# An antibody Fv against a bacterial DUF1488 protein, substitution by substitution

The surface covered by this antibody Fv lay on a bacterial DUF1488 domain-containing protein and had two main parts. One was a set of strands with a short connecting turn, offering aromatic rings, polar side chains and exposed backbone. The other was a loop in which two arginines stood among glycines and a serine.

Target sequence: MIEFPNHSRSYDQTRRAVRFWGYDSAIEASFFVTEGALKRLQSDAYLDEPGLLHAFDANRDRICAAAARVYVRGSRGSYDLVAANF

Starting design: VH: EVTLKESGPALVKPTQTLTLTCTFSGFGSIVAEQEVGWIRQPPGKALEWLANIFSSDTQQYNPSLKNRLTISKDTSKNQVVLTMTNMDPVDTATYYCARAEQGYFDVWGQGTMVTVSS VL: DIQMTQSPSSLSASVGDRVTITCLASEDIDGYLAWYQQKPGKAPKLLIYTASKLESGVPSRFSGSGSGTDYTLTISSLQPEDFATYYCQQPWGNPLTFGGGTKVEIK

Predicted starting complex, target first:
Amino acid sequence: MIEFPNHSRSYDQTRRAVRFWGYDSAIEASFFVTEGALKRLQSDAYLDEPGLLHAFDANRDRICAAAARVYVRGSRGSYDLVAANF
Amino acid sequence: EVTLKESGPALVKPTQTLTLTCTFSGFGSIVAEQEVGWIRQPPGKALEWLANIFSSDTQQYNPSLKNRLTISKDTSKNQVVLTMTNMDPVDTATYYCARAEQGYFDVWGQGTMVTVSS
Amino acid sequence: DIQMTQSPSSLSASVGDRVTITCLASEDIDGYLAWYQQKPGKAPKLLIYTASKLESGVPSRFSGSGSGTDYTLTISSLQPEDFATYYCQQPWGNPLTFGGGTKVEIK
């Protein structure tokens, strides 16, 4: 149902999280995977922007699977993926 | 609270290019994170969707107007810009910008009336 | 294109009346439907999203229902401030499309 064909991602310094996007038909949903979640996925990750983006890229399939589990059609706002989601 | 305001010319001659800007203001109103659309309404008629720009900066256009429309973000000015080429009197309408969440327009600007006439 | 057909195109009702407006999509839109209220000279205001979810700050007398192609907006007890034109909208397909509107007039 929700898919992740867009491989783009960006670091959000204010949230200390990596942003990525999912698509449910023509509808775009925003997801943030937190620093804590990335550290749980990759325990040796550096916690600066390049390190967090690398941890995201190395674990993208697991992150997208977690995003699909939390996605709710019609829910307002963006989705946060925290350590507990992994 | 987020507010949106459209700006642009009130009068455009046929064949000219219309440029409209949508300015975001208020708490937590960073256009780079927003999905924004443009919708128009001819006087006394129904709403017509024109274009969206997603949070990812991906653009989506009404196919019937695709070759005339360009939507973009200017994040330094916290604005979204719509350009529509080859204006015609049938394009006379009130033009709205609106923030979307999952394609539902939850915050609207007040609208700006654009008249296309010789 | 997904065509959105609203009925009726207009109606008159008294304060306190229950008002029902329908929206028919030309194909299944899987519950992806919004309702907007527009007063004369003003921008539209989102009332309902995802067919049945009430937007924050919208009075509980407004409700939405439906699935597939058939959707309904209900105003359980019409108030003087509810005279307006109401539009349905689908974001399921490209282009996004609006219904033709239903004008609600207070007697």
């Amino acid at each position: 149902m929700i898919e992740f064909p867009n491989h783009s991602r960006s670091y959000d310094q204010t949230r200390r999280a990596v942003r990525f996007w999912g698509y449910d038909s023509a509808i775009e949903a925003s997801f943030f995977v937190t620093e804590g979640a990335l550290k749980r996925l990759q325990s040796d990750a550096y916690l600066d922007e390049p390190g967090l983006l690398h941890a995201f890229d190395a674990n993208r399939d697991r992150i997208c699977a977690a995003a699909a589990r939390v996605y709710v059609r019609g829910s307002r706002g963006s989705y946060d993926l925290v350590a507990a989601n992994f | 609270e987020v507010t949106l305001k459209e700006s642009g010319p009130a009068l455009v001659k046929p064949t000219q290019t219309l440029t409209l800007t949508c300015t975001f203001s208020g708490f937590g109103s960073i256009v780079a994170e927003q999905e924004v659309g443009w919708i128009r309404q001819p006087p006394g008629k129904a709403l017509e969707w024109l274009a969206n720009i997603f949070s990812s900066d991906t653009q989506q256009y009404n196919p019937s107007l695709k070759n005339r429309l360009t939507i973009s973000k200017d994040t330094s000015k916290n604005q979204v810009v719509l350009t529509m080429t080859n204006m015609d009197p049938v394009d006379t309408a009130t033009y709205y910008c609106a923030r979307a969440e999952q394609g539902y327009f939850d915050v609207w600007g007040q609208g700006t009336m654009v008249t296309v006439s010789s | 294109d997904i065509q959105m057909t609203q009925s009726p195109s207009s109606l008159s009702a008294s304060v306190g009346d229950r008002v029902t407006i329908t929206c028919l999509a030309s194909e299944d839109i899987d519950g992806y439907l919004a309702w907007y209220q527009q007063k004369p000279g003003k921008a539209p205001k989102l009332l309902i999203y995802t067919a049945s979810k009430l937007e924050s700050g919208v009075p509980s007398r407004f409700s939405g229902s439906g699935s597939g192609t058939d959707y309904t907006l209900t105003i359980s007890s019409l108030q003087p401030e509810d005279f307006a034109t109401y539009y349905c909208q689908q974001p399921w397909g490209n282009p996004l499309t609006f219904g033709g509107g239903t004008k609600v007039e207070i007697k």

All structures and binding effects described here were predicted by computation, and none was measured at the bench. Residues are numbered sequentially along each chain, without a standard antibody scheme, and binder residues are marked heavy or light.

In the starting model, CDR-H2 lay against the strands at target W21, Y23 and E28. CDR-H3 and the light chain together surrounded target R76, while CDR-L1 met target R73 and CDR-L3 reached the turn at target S25. Each step was made on the best design so far, the incumbent, and compared with it.

## CDR-H2 on the strands and the residues around target R76

Step 1, heavy S56G, was predicted to be damaging. The serine had rested against target W21 and hydrogen bonded to target Y23 and E28, with its backbone also bonding to E28. Glycine has no hydroxyl and makes a loop more flexible, and either could account for the loss. The variant could not be placed reliably on the target, so its own contacts were unknown.

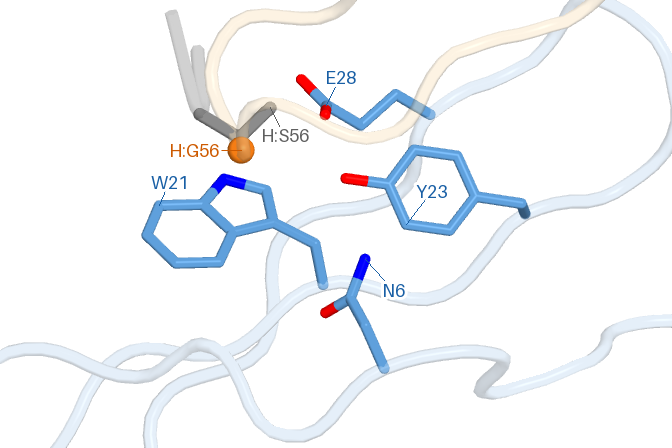
Heavy S56G beside target N6, W21, Y23 and E28, with the old side chain in gray, the new residue in orange and the target's residues in blue. Here and below, any dashes link polar atoms that lie close in one sampled model; the discussion ignores those that don't recur across predictions.

Step 2 combined heavy E101Q with heavy D106Y, and computed binding went down sharply. Both CDR-H3 acids had formed salt bridges with target R76. Glutamine keeps the shape of glutamate without its charge, and tyrosine replaces a small acid with a large ring. The model gave no dependable arrangement of the complex. Lost charge pairing or crowding may have been responsible, but the two substitutions could not be judged separately.

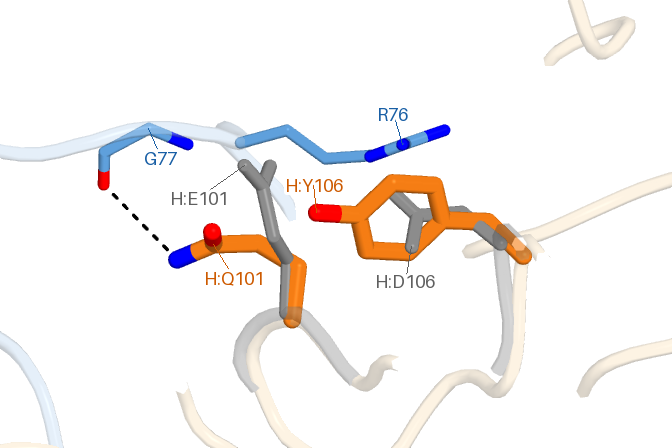
Heavy E101Q and heavy D106Y with target R76 and G77.

In step 3, light Y49S came out far behind in the prediction. Although it belonged to the framework, this tyrosine had lain directly against target R76. An aromatic ring gives arginine a broad face to rest on, which serine is too small to supply. That loss was the likely cause, though the variant's position on the target was uncertain.

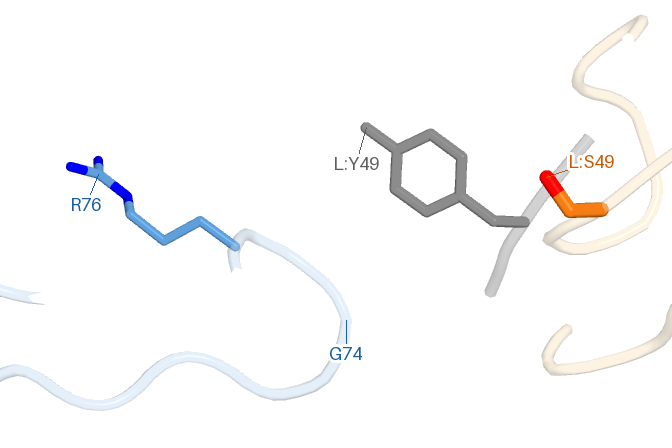
Light Y49S with target G74 and R76.

Heavy D106E, in step 4, was predicted to be neutral. Glutamate kept the salt bridge that aspartate had made with target R76, suggesting that there was room for a slightly longer acid. Light Y32 also gained a hydrogen bond to target Y71, without any clear overall benefit. The starting design remained the incumbent.

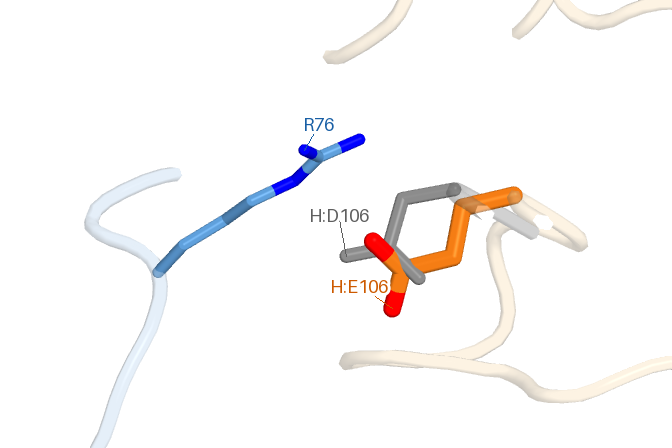
Heavy D106E with target R76.

Step 5 paired heavy F54N with heavy E101D and was predicted to be strongly deleterious. Heavy F54 had packed against target E28, while heavy E101 had paired with target R76 and hydrogen bonded to the backbone of target G77. The variant thus lost a ring on one side of the interface and shortened an acid on the other. With no trustworthy model of the complex, this step alone could not show which mattered.

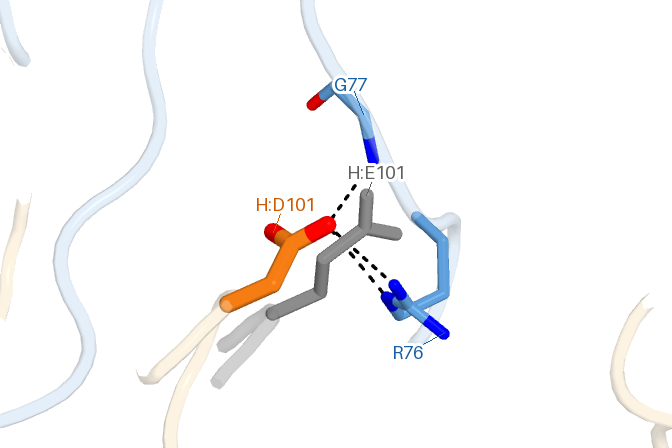
Heavy E101D with target R76 and G77.

With light E55K in step 6, computed binding fell steeply. The glutamate had formed a salt bridge from CDR-L2 to target R76. Lysine reversed the charge, presumably turning attraction into repulsion, although the prediction did not settle on a binding geometry that could confirm this.

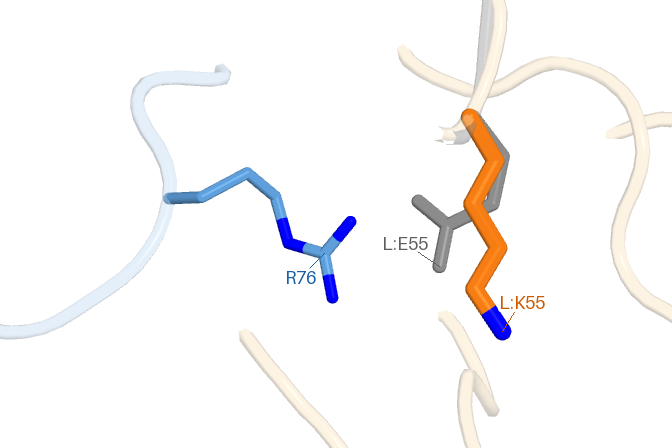
Light E55K, laid onto the earlier design's pose, with target R76.

Step 7, heavy F54H with heavy S55F, was predicted to be severely damaging. Both original residues had met target E28, the phenylalanine by packing and the serine through a backbone hydrogen bond. Histidine is smaller and more polar than phenylalanine, and a ring in place of serine may not have fitted so close to the strands. No reliable complex was obtained to distinguish these explanations.

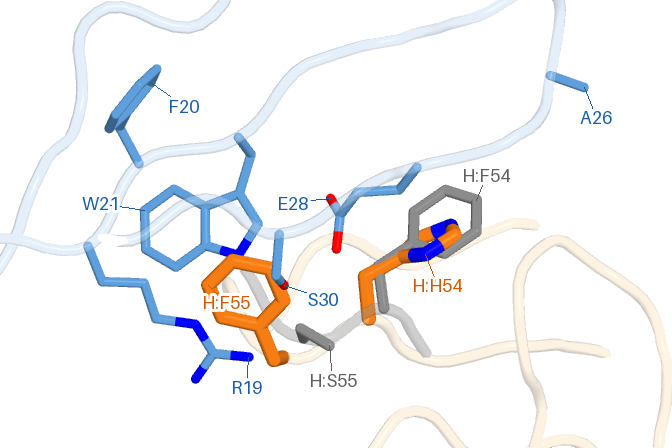
Heavy F54H and heavy S55F, laid onto the earlier design's pose, with target R19, F20, W21, A26, E28 and S30.

## The turn at target A26 and its flanking strands

Step 8, heavy G103N, was predicted to be strongly advantageous. Glycine had made no consistent contact with the target, whereas asparagine hydrogen bonded to the backbone of target A26. A short amide suits an exposed turn because it can satisfy main-chain groups without adding charge.

Elsewhere, heavy S55 gained a hydrogen bond to target S30, heavy Q60 came against target A26, and light Y32 bonded to target Y71, while heavy E33 lost its salt bridge with target R15. The new anchor may therefore have adjusted how the whole Fv sat. This variant became the incumbent, and heavy N103 was carried forward.

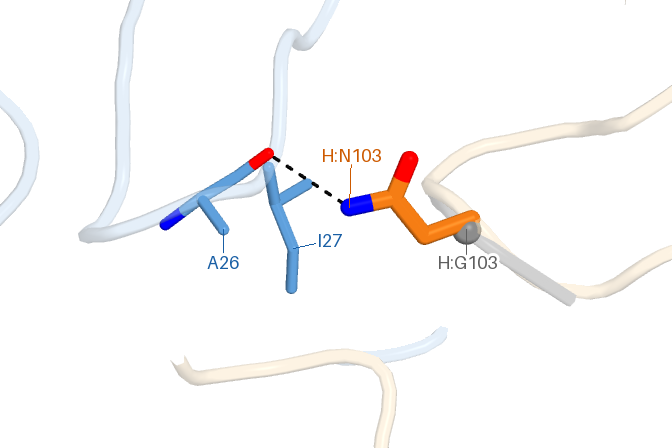
Heavy G103N with target A26 and I27.

Step 9 added heavy S56I and light G93R, and the pair came out far behind in the prediction. Isoleucine packed against target N6, W21 and Y23 but gave up the serine's hydrogen bonds to target Y23 and E28. Its neighbour, heavy S55, also lost bonds to target R19, W21 and S30. Light position 93 only grazed target S25 and A26 before and after. The contacts pointed to the disrupted polar network of CDR-H2, in keeping with step 1, although a cost from the arginine could not be excluded.

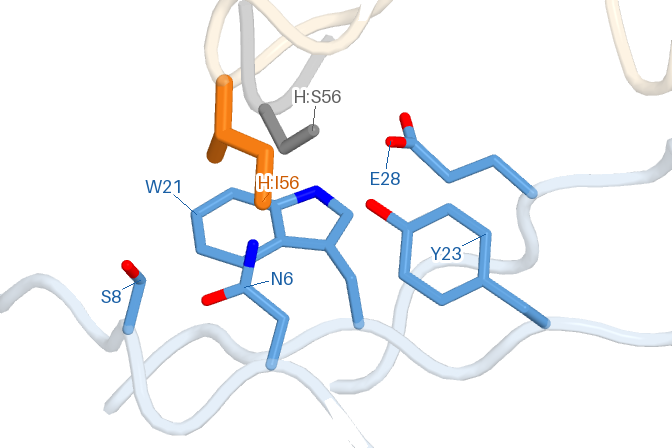
Heavy S56I with target N6, S8, W21, Y23 and E28.

## CDR-H3 and the edges of the interface

In step 10, heavy F54Y and heavy E101W together sent computed binding far down. Tyrosine packed against target E28 as phenylalanine had. Tryptophan spread over target G74, S75 and R76 but could not replace the salt bridge. Light Y49 lost its contact with target R76, light T50 lost a hydrogen bond to the backbone of target G74, and heavy S55 lost its bond to target S30. Like charges also drew close, heavy R99 to target R76 and heavy E35 to target E28. A bulky, uncharged ring probably disturbed the arginine's surroundings, though it was not tested alone.

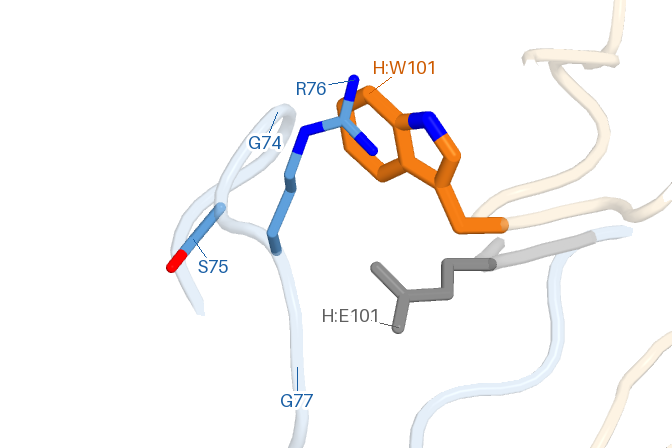
Heavy E101W with target G74, S75, R76 and G77.

Heavy E33R and light K53R, in step 11, were predicted to be tolerated, with no clear gain. In the incumbent, heavy E33 only brushed target R19, and arginine did the same. Light K53 had a marginal contact with target G74, and its replacement had no persistent one. The bond from heavy S55 to target S30 was lost without evident cost. Both edited positions seemed too peripheral to matter much, and neither substitution was kept.

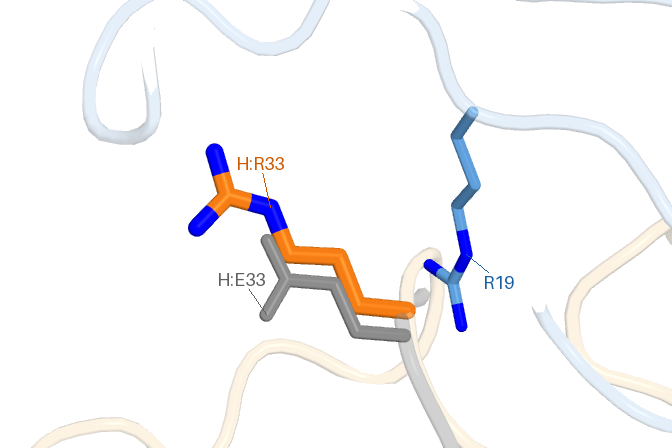
Heavy E33R with target R19.

Step 12, light P91A, left computed binding essentially unchanged. Proline had skimmed target A26 and I27, and alanine skimmed only I27. Light W92 gained packing against target I27 while light Y32 lost a hydrogen bond to target D24, changes that may have offset each other. The incumbent kept its proline.

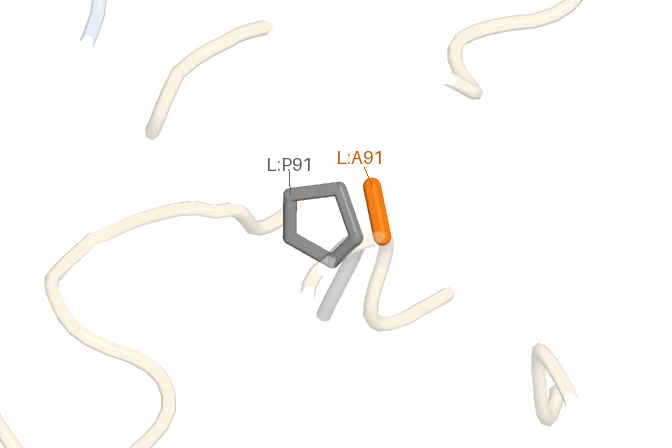
Light P91A, with no target residue near enough to be drawn.

Step 13 made heavy E101D alone, and it was predicted to be beneficial. Aspartate preserved the packing and salt bridge with target R76. It also hydrogen bonded to the backbone of target G77, a contact that glutamate had made in the starting design but lacked in the incumbent. The shorter acid apparently reached both partners more comfortably, and this variant became the incumbent.

The result cast suspicion on heavy F54N as the cause of the loss in step 5. That earlier variant lacked heavy N103, however, so the aspartate's effect could also have depended on its neighbours.

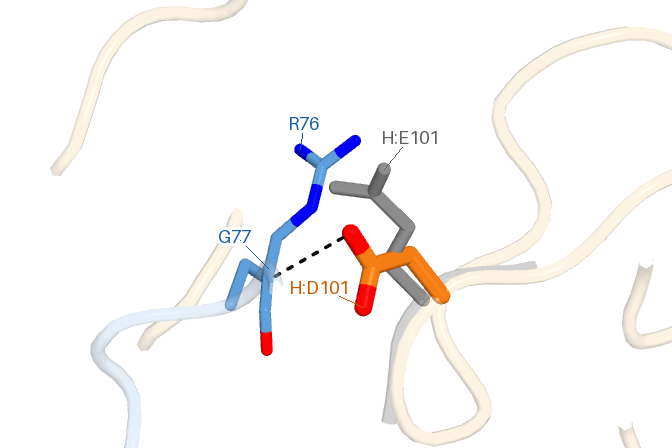
Heavy E101D beside target R76 and G77.

Step 14 combined heavy F54Y with heavy T58Y, and computed binding went down. Heavy Y54 kept its contact with target E28, added packing against target Y23 and bonded to the backbone of target A26. Heavy Y58 lay against target P5, N6 and Y23, where threonine had hardly reached the surface. New hydrogen bonds appeared elsewhere too, but heavy S55 lost its bonds to target R19 and W21 and its backbone bond to target E28. The added contacts seemed to be worth less than those displaced, and the pair was not kept.

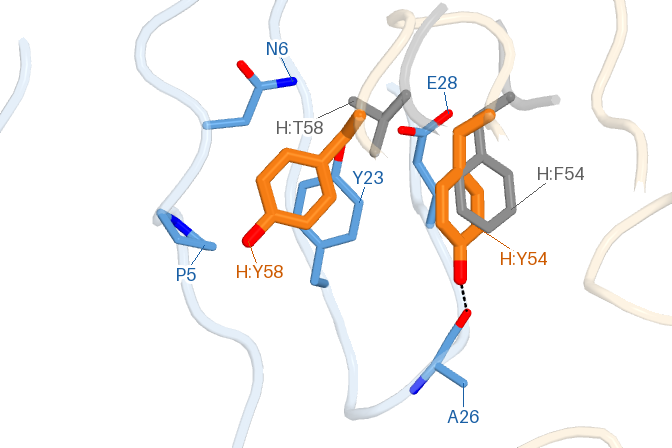
Heavy F54Y and heavy T58Y with target P5, N6, Y23, A26 and E28.

## The loop bearing target R73 and R76

Heavy D106S, in step 15, was predicted to be neutral. Aspartate's salt bridge with target R76 gave way to a glancing contact from serine. Heavy D101 and light E55 may have supplied enough negative charge without it, so a salt bridge seen in a model need not be an important one. The incumbent retained heavy D106.

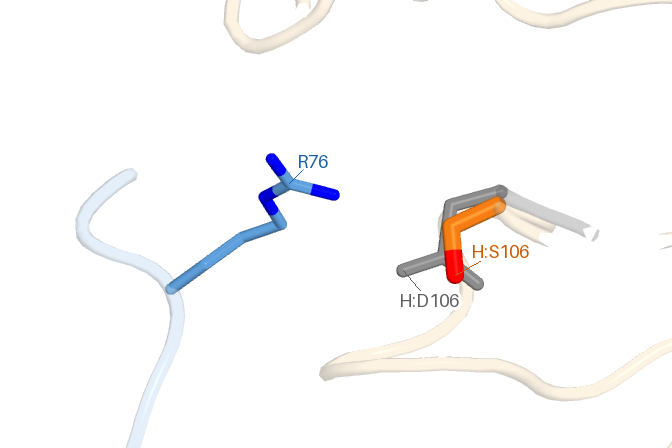
Heavy D106S with target R76.

Step 16 joined light D30N to light Y32V and came out ahead in the prediction. Asparagine packed against target R73 in place of a salt bridge. Valine also touched target R73 but gave up the tyrosine's packing against target I27 and its hydrogen bond to target Y71. These local losses did not explain the gain. Heavy Q102, however, newly packed against target R76 and bonded to target Y79, so a smaller neighbour may have let CDR-H3 settle more closely. Neither substitution could be credited alone, and both entered the incumbent.

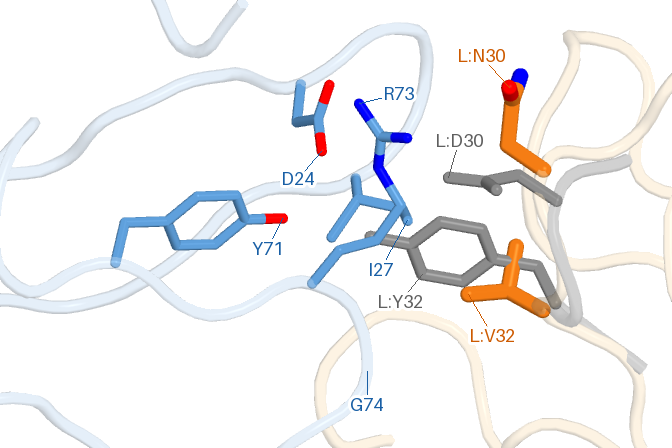
Light D30N and light Y32V with target D24, I27, Y71, R73 and G74.

## The whole interface

The best design of the series carried heavy E101D, heavy G103N, light D30N and light Y32V. It came out far ahead of the starting design in the prediction, and its interface was modelled with confidence.

Final design: VH: EVTLKESGPALVKPTQTLTLTCTFSGFGSIVAEQEVGWIRQPPGKALEWLANIFSSDTQQYNPSLKNRLTISKDTSKNQVVLTMTNMDPVDTATYYCARADQNYFDVWGQGTMVTVSS VL: DIQMTQSPSSLSASVGDRVTITCLASEDINGVLAWYQQKPGKAPKLLIYTASKLESGVPSRFSGSGSGTDYTLTISSLQPEDFATYYCQQPWGNPLTFGGGTKVEIK

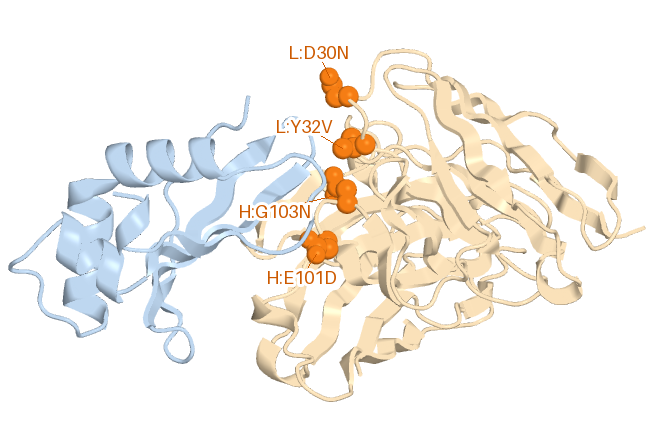
The whole final complex, with the target in pale blue, the binder in pale orange and the side chains that differ from the start as orange spheres.

The predictions favored a binder that enclosed target R76 with acids and aromatic rings. That meant an acid at heavy 101, preferably aspartate when heavy N103 was present, glutamate at light 55 and tyrosine at light 49. Heavy Q102 and Y104 also lined this site in the final model, though neither was varied. Heavy 106 was more permissive, accepting glutamate or serine.

Along the strands and turn, the predictions favored small polar side chains: serines at heavy 55 and 56 for the hydrogen bonds around target W21 and E28, and asparagine at heavy 103 for the backbone of target A26. Phenylalanine remained the safest choice at heavy 54, although its replacements were only tried in pairs. Near target R73, light N30 and V32 were preferred together, while the substitutions at heavy 33, light 53 and light 91 made little difference.

The changes to avoid, as far as computed binding showed, were a positive charge at light 55, loss of the ring at light 49, loss of the serine at heavy 56, and combinations that removed the acid at heavy 101 or added bulk to CDR-H2. In these models, extra packing did not make up for disturbing the hydrogen bonds on the strands or the enclosure of target R76.